The surface this nanobody covered on the S23 ribosomal protein from Bacteroidota was a mostly helical patch, where the target's N-terminal segment met its middle and C-terminal helices. Nothing here was measured: the structures were computed, and so was every verdict on binding.

Target sequence: MQNYKDLIVWQKSHLLILDIYRIARKFPKEEQYILTSQLKRACLSVVLNIVEGCGKYTDADTANFFQTSLGSIQETEYCLLLSKELEYINTEEYTQLEKSTGAIKGMLIALIKRIRDRSN

Starting nanobody: QVQLQESGGGLVQAGGSLRLSCAASGRTFGLAYVGWFRQAPGKEREFVATVNLYTDSIVYADFVKGRFTLSRDNAKNMVYLQMNSLKPEDTAVYYCGAALNPDEDHPAGDYDYWGQGTQVTVSS

Modelled complex:
């Protein structure tokens, strides 16, 4: 098993969640059960799947959970883009969040490839 | 959790070449950096070169000046240091180090796992 706190991708994802929860406080109340909920669920899923993957005993299981996390970071990216297009977050906030999600996505792709290349 | 084993050291004449290998085993997928350090007698361990395993970006110490090349084989969990134009000043024990989460601004920073080292001796 891998201690998830030792992974830089966990660390960056944890900080991303904190930032997303902070900015979501200002979203309109009509979004509470729609966009705000979807954004929070997606970004939380990024971290939870990393954590669960680290607890697995096989590389195949670990890679599958990291793959699910990758899908969740893609969903997070879209929710953030929509939030910017609807003017719930400004361009500066979006640029910082996009940089963060891009880094996490790149790290997940690299981790999945590394694990699956070893299995070959 | 991670074991590192160096090989490829030895005795070589000045101007010659050596290729060091570092084999990593265990749960290595979480490593962020794998690199080379060296320690000459009576001196502190010093940074030589490292690779960021997420970006494939490589950093060399200034003294390398293009003489050493770091490369890797991900499928075999191997990192290599090709050392050319060797000088007597390169004589040291060379260590492979690996880091899970080093300071990104200091890729030569603290590393979590170390091999036992391989001796490189460059004669005049």
């Amino acid at each position: 098993m891998q201690n998830y706190k030792d992974l830089i991708v966990w660390q960056k994802s944890h900080l991303l969640i904190l930032d997303i929860y902070r900015i979501a406080r200002k979203f309109p109340k009509e979004e509470q059960y729609i966009l705000t909920s979807q954004l929070k669920r997606a970004c939380l899923s990024v971290v939870l799947n990393i954590v669960e993957g680290c607890g697995k005993y096989t590389d195949a299981d670990t890679a599958n959970f990291f793959q699910t996390s990758l899908g969740s970071i893609q969903e997070t990216e879209y929710c953030l883009l929509l939030s910017k297009e609807l003017e719930y977050i400004n361009t500066e906030e979006y640029t910082q969040l996009e940089k963060s999600t891009g880094a996490i996505k790149g790290m997940l792709i690299a981790l999945i490839k590394r694990i699956r290349d070893r299995s070959n | 959790q991670v074991q590192l084993q160096e090989s490829g050291g030895g005795l070589v004449q000045a101007g010659g070449s050596l290729r060091l290998s570092c084999a990593a085993s265990g749960r290595t997928f979480g490593l962020a950096y794998v690199g080379w350090f060296r320690q000459a007698p009576g001196k502190e361990r010093e940074f030589v070169a490292t690779v960021n395993l997420y970006t494939d970006s490589i950093v060399y110490a200034d003294f390398v000046k293009g003489r050493f090349t770091l490369s890797r084989d991900n499928a075999k969990n191997m990192v290599y240091l090709q050392m050319n134009s060797l000088k007597p000043e390169d004589t040291a024990v060379y260590y492979c180090g690996a880091a899970l989460n080093p300071d990104e601004d200091h890729p030569a920073g603290d590393y979590d796992y170390w091999g036992q080292g391989t001796q490189v001796t460059v004669s005049s």

Residues are numbered sequentially along each chain, not by an antibody scheme. In the starting model, CDR1 lay against target residues including Q2, D59, F66, R114 and R118. CDR2 reached I8, M107, L111 and R114, while CDR3 touched D6 and K12. Each new design was made from the best design so far and compared with it.

## Design 1: Y54I

Y54I, in CDR2, was predicted to weaken binding. The tyrosine had rested against the target's I8, M107 and L111, and with isoleucine the nanobody could not be placed reliably. Both side chains suit a greasy patch, but the shorter, branched one probably could not cover it as the ring did.

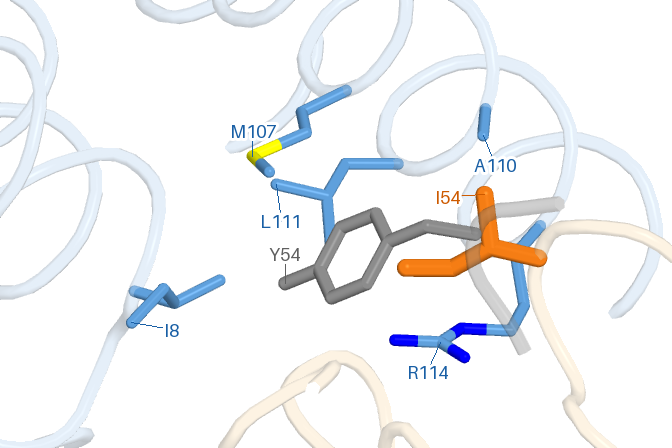
Y54I beside target I8, M107, A110, L111 and R114, with the old side chain in gray, the new one in orange and target residues in blue. Here and below, any dashes link polar atoms that lie close in one sampled model; some don't hold up in repeat predictions, and the text doesn't count them.

## Design 2: L31G

The CDR1 swap L31G was expected to reduce affinity. L31 had hydrogen-bonded to the target's R114 through its backbone, and the variant gave no dependable pose. Glycine keeps those backbone atoms, so its flexibility may have unsettled the loop that presented them.

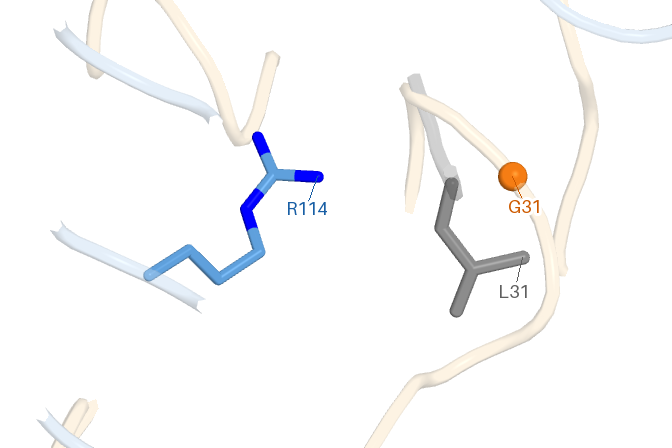
L31G near target R114, with the variant laid onto the earlier pose.

## Design 3: L31D

For L31D, the predicted effect was negative. An acid near the target's R114 might look attractive, but the existing bond came from the backbone, and no convincing complex emerged. Taken with the glycine result, this suggested that leucine's nonpolar bulk helped shape CDR1.

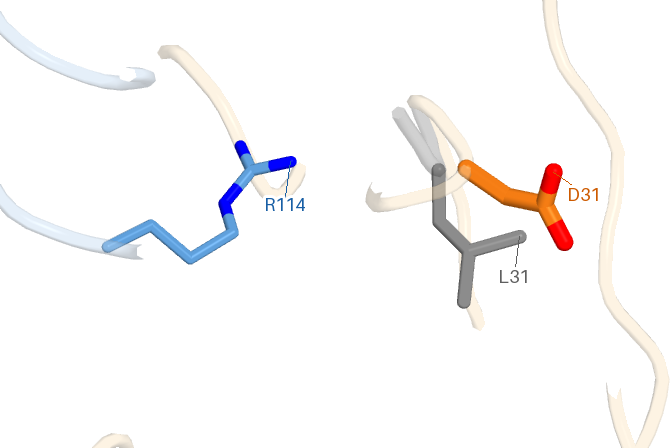
L31D near target R114, overlaid on the earlier pose.

## Design 4: T28A

T28A, also in CDR1, was predicted to be harmful. The threonine had hydrogen-bonded to the target's R118, and alanine has no hydroxyl to offer. That loss was a plausible cause, though the variant's pose was too uncertain to check. The starting nanobody remained the best design so far.

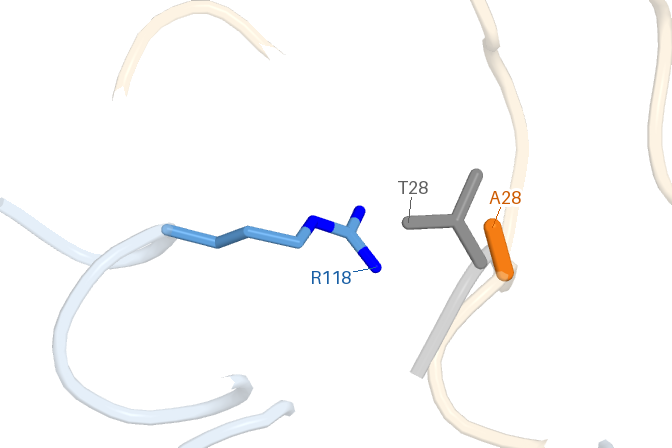
T28A next to target R118.

## Design 5: F29Y, G30F and P107S

Together, F29Y and G30F in CDR1 and P107S in CDR3 were predicted to strengthen binding greatly. F29 had sat against the target's Q2, T62, F66 and I115. Y29 lay instead along D59, R114, I115 and R118, hydrogen-bonding to D59 and keeping the backbone bond to R114. Where G30 had only grazed the target, F30 nestled against Q2, L7, F66 and L111.

The rings seemed to divide the work, with phenylalanine filling the nonpolar area and tyrosine meeting its charged rim. The binder's Y54 also gained contact with target A110 and R114, while framework N74 lost touch with R114. Position 107 of the binder made no lasting contact before or after. No single swap could be credited, and all three were carried forward in the new best design so far.

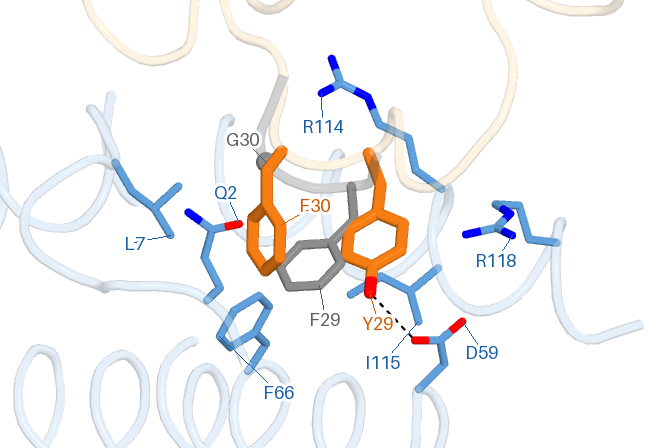
F29Y and G30F among target Q2, L7, D59, F66, R114, I115 and R118.

## Design 6: L31E, Y54F and L100I

Combining L31E, Y54F and L100I was predicted to be very damaging. L31 had bonded to the target's R114, Y54 had spanned I8 and the C-terminal helix, and CDR3's L100 had touched D6. No reliable pose remained. The acid at 31 echoed L31D, but the lost hydroxyl at 54 or altered branching at 100 could also have mattered.

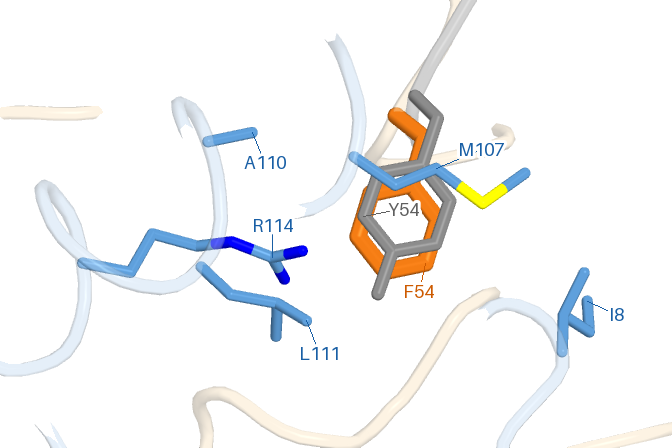
Y54F beside target I8, M107, A110, L111 and R114.

## Design 7: R27Y, Y29E and N101Y

R27Y, Y29E and N101Y were expected to reduce affinity sharply. R27 had formed a salt bridge with the target's D59, and Y29 a hydrogen bond to it. In CDR3, N101 had leaned on target I8 and hydrogen-bonded to Q11. The variant could not be placed with confidence. Removing a positive charge and adding a negative one near D59 was a possible cause, inseparable here from the bulkier residue at 101.

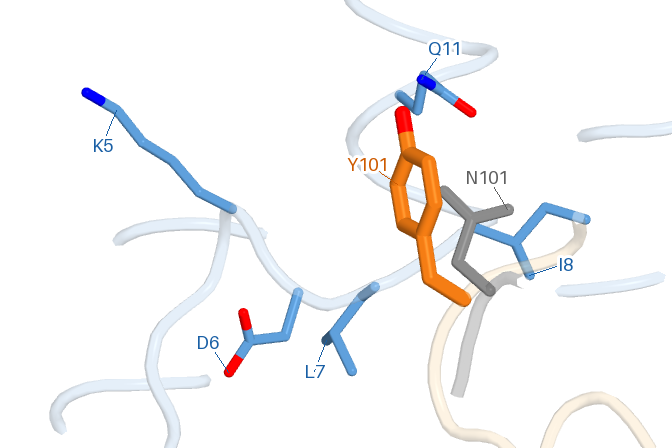
N101Y near target K5, D6, L7, I8 and Q11, laid onto the earlier pose.

## Design 8: L31T, Y54S and N101V

The predicted effect of L31T, Y54S and N101V was strongly negative, and no trustworthy complex formed in the model. Serine lacked the ring that had covered the target's nonpolar patch, valine could not repeat asparagine's bond to target Q11, and threonine changed the residue whose backbone met R114. Any of these might have contributed.

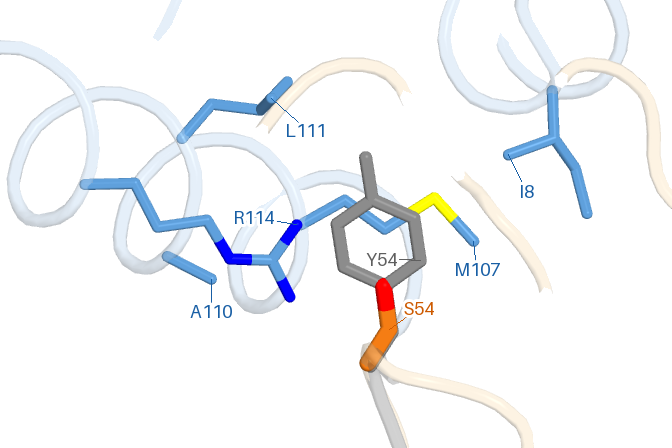
Y54S near target I8, M107, A110, L111 and R114, overlaid on the earlier pose.

## Design 9: N101L

N101L alone was predicted to weaken binding severely. Leucine is close to asparagine in size and could in principle still touch the target's I8, but it cannot hydrogen-bond to Q11. The pose became uncertain, suggesting that the polar amide mattered here.

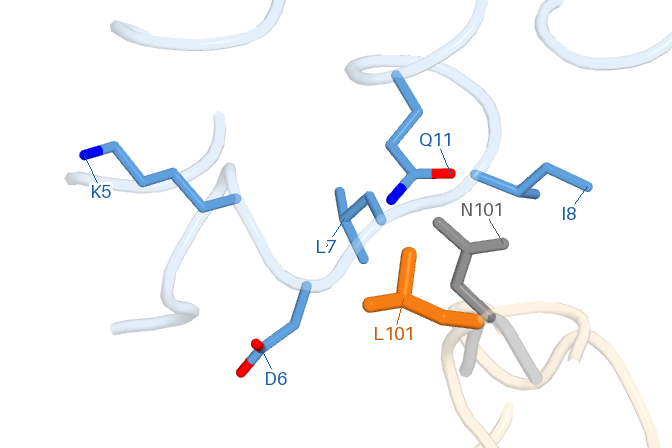
N101L beside target K5, D6, L7, I8 and Q11.

## Design 10: A108S

A108S was predicted to be tolerated, with essentially no change. Neither side chain at this CDR3 position made steady contact with the target, so the added hydroxyl apparently had little to affect. The swap was not kept.

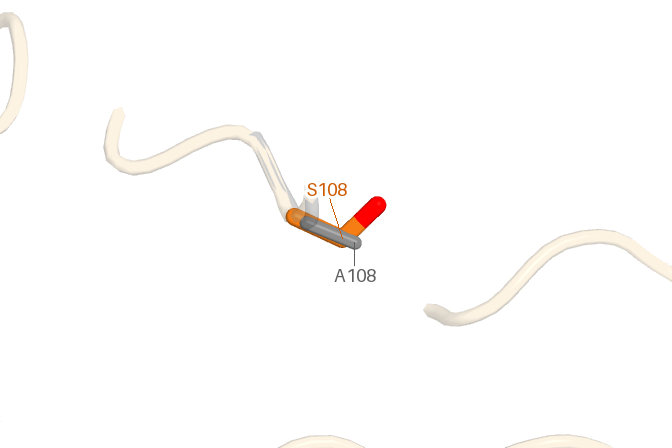
A108S, with no target residue close enough to draw.

## Design 11: N52D

In CDR2, N52D was predicted to be harmless but brought no gain. Neither the amide nor the similarly shaped acid engaged the target consistently, which probably explained why the new charge made so little difference. Design 5 stayed the best design so far.

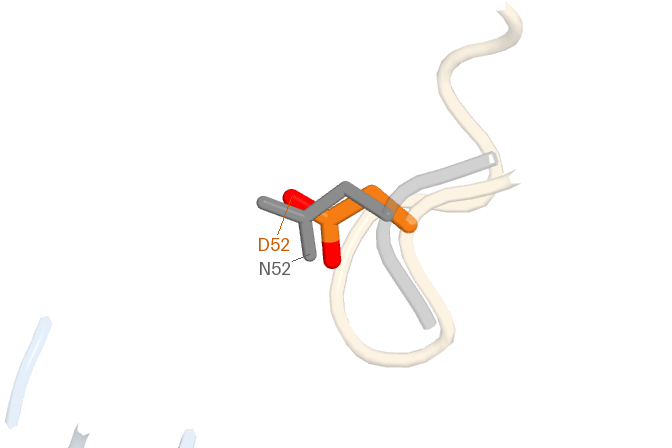
N52D, with no target residue near enough to show.

## Design 12: N101F

N101F was predicted to be highly harmful. The contacts with target I8 and Q11 gave way to an unreliable pose. Like leucine, phenylalanine offered nonpolar surface but no hydrogen bond, and its size may have added crowding. Both results pointed toward a small polar side chain.

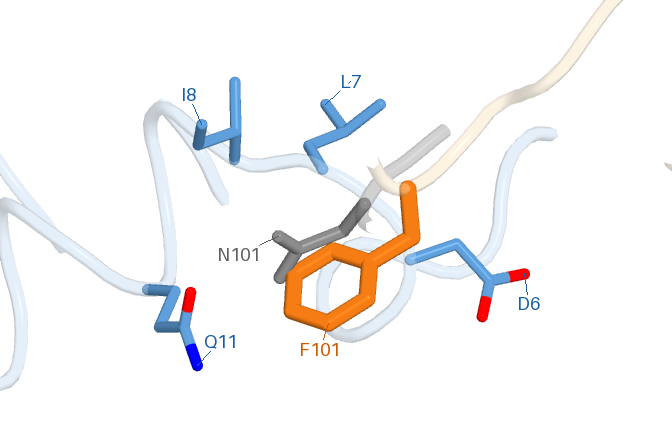
N101F beside target D6, L7, I8 and Q11.

## Design 13: F30Y, L53V and Y54F

F30Y, L53V and Y54F were together expected to reduce affinity substantially, conservative as each looks. F30 had sat among the target's Q2, L7, F66 and L111, where a hydroxyl might be hard to accommodate. L53 had bonded to target R114 through its backbone, which valine's branching could disturb, and Y54 lost its hydroxyl. Without a credible pose or separate swaps, the cause stayed open.

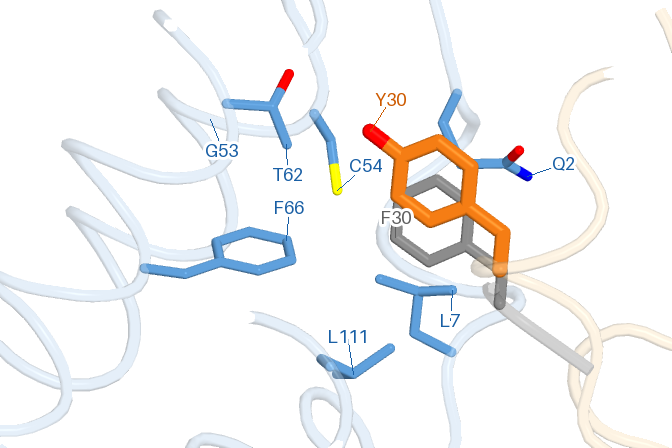
F30Y among target Q2, L7, G53, C54, T62, F66 and L111.

## Design 14: L100I

By itself, L100I was predicted to be very damaging. Leucine had rested against the target's D6, and its isomer yielded no dependable complex. That contact hardly explained so large an effect, though branching nearer the backbone may have distorted CDR3. This swap could have been enough to account for design 6.

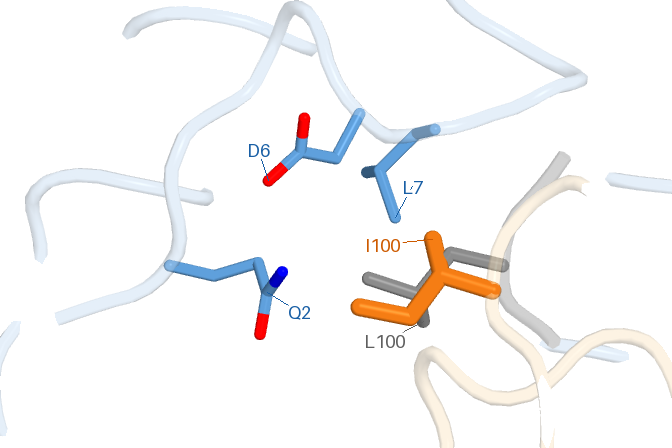
L100I beside target Q2, D6 and L7.

## Design 15: R27F

For R27F, the predicted effect was strongly negative. An uncharged ring could not replace arginine's salt bridge with the target's D59, and the nanobody's placement became doubtful. This polar edge of the site seemed to prefer a positive partner.

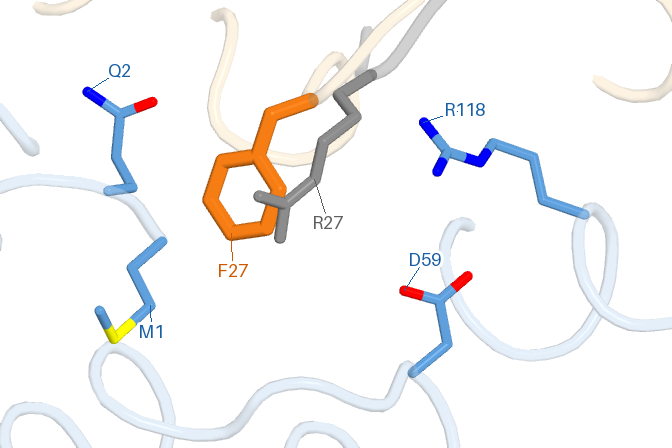
R27F near target M1, Q2, D59 and R118.

## Design 16: R27Q, L31F and A32P

Three CDR1 swaps, R27Q, L31F and A32P, were predicted to weaken binding greatly, and no convincing pose was found. Glutamine removed the charge facing target D59, and phenylalanine enlarged the residue bonded to R114. A32 had only brushed target I8, but proline could have bent the loop. Their effects could not be separated.

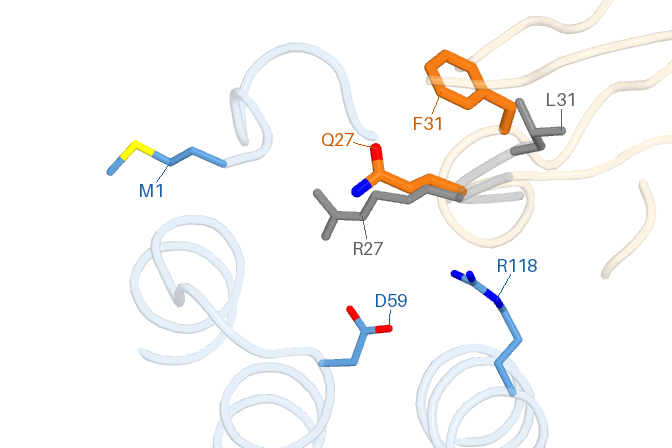
R27Q and L31F near target M1, D59 and R118, laid onto the earlier pose.

## Design 17: Y29G, L100N and N101Y

Y29G, L100N and N101Y were expected to reduce affinity drastically. Glycine stripped away the ring lying between target D59 and the C-terminal helix, while the CDR3 swaps replaced the residues that met D6, I8 and Q11. The pose was unreliable, and no one swap could be singled out.

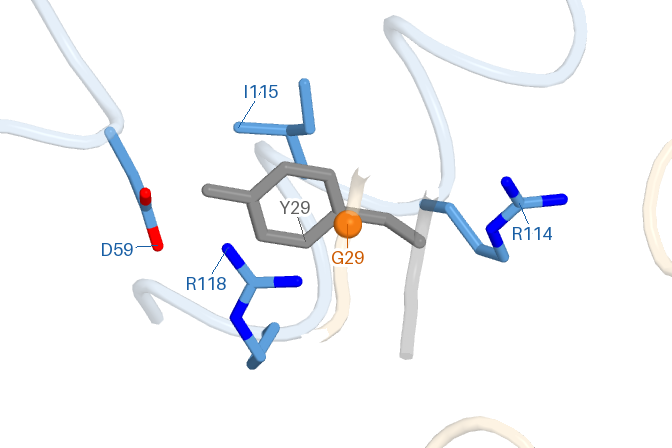
Y29G beside target D59, R114, I115 and R118.

## Design 18: Y33A

Y33A, in CDR1, was predicted to be advantageous, and it was kept. Neither tyrosine nor alanine made steady contact with the target. The binder's L100, however, gained contact with target L7 and a backbone-to-backbone hydrogen bond with I8. Removing the bulky ring may have let CDR3 settle closer to the target's N-terminal segment.

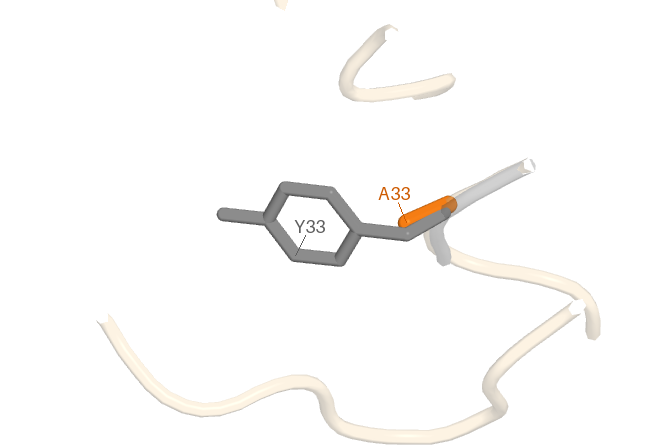
Y33A, with no target residue close enough to draw.

## What the predictions favor

Design 18 was the best overall, carrying F29Y, G30F, Y33A and P107S. It was predicted to bind far more strongly than the starting nanobody, although its modelled interface was only moderately confident.

Final nanobody: QVQLQESGGGLVQAGGSLRLSCAASGRTYFLAAVGWFRQAPGKEREFVATVNLYTDSIVYADFVKGRFTLSRDNAKNMVYLQMNSLKPEDTAVYYCGAALNPDEDHSAGDYDYWGQGTQVTVSS

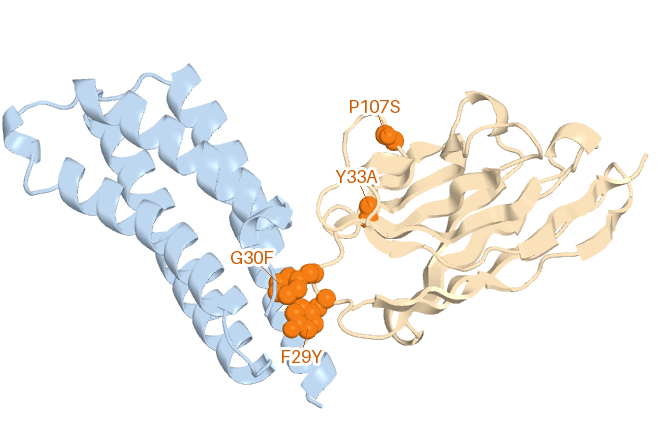
The final complex, with the target in pale blue, the binder in pale orange and side chains that differ from the start as orange spheres.

The predictions favored aromatic rings on the target's nonpolar patches: F30 against L7, F66 and L111, and Y54 across I8, M107, A110 and L111. Y29 suited the charged rim, where it bonded to target D59. The target's R114 was held by the backbones of binder residues 29, 31 and 53, and leucine was preferred at 31.

Along the target's N-terminal segment, the models favored leucine at binder position 100 and asparagine's small amide at 101, facing Q11, with alanine at 33 apparently making room. R27 and T28 also looked worth keeping, although their earlier bonds were not among the final contacts, where the binder's G26 backbone met target R118.

The predictions argued against glycine or an acid at binder position 31, isoleucine at 54 or 100, nonpolar side chains at 101, and losing the charge at 27 or the hydroxyl at 28.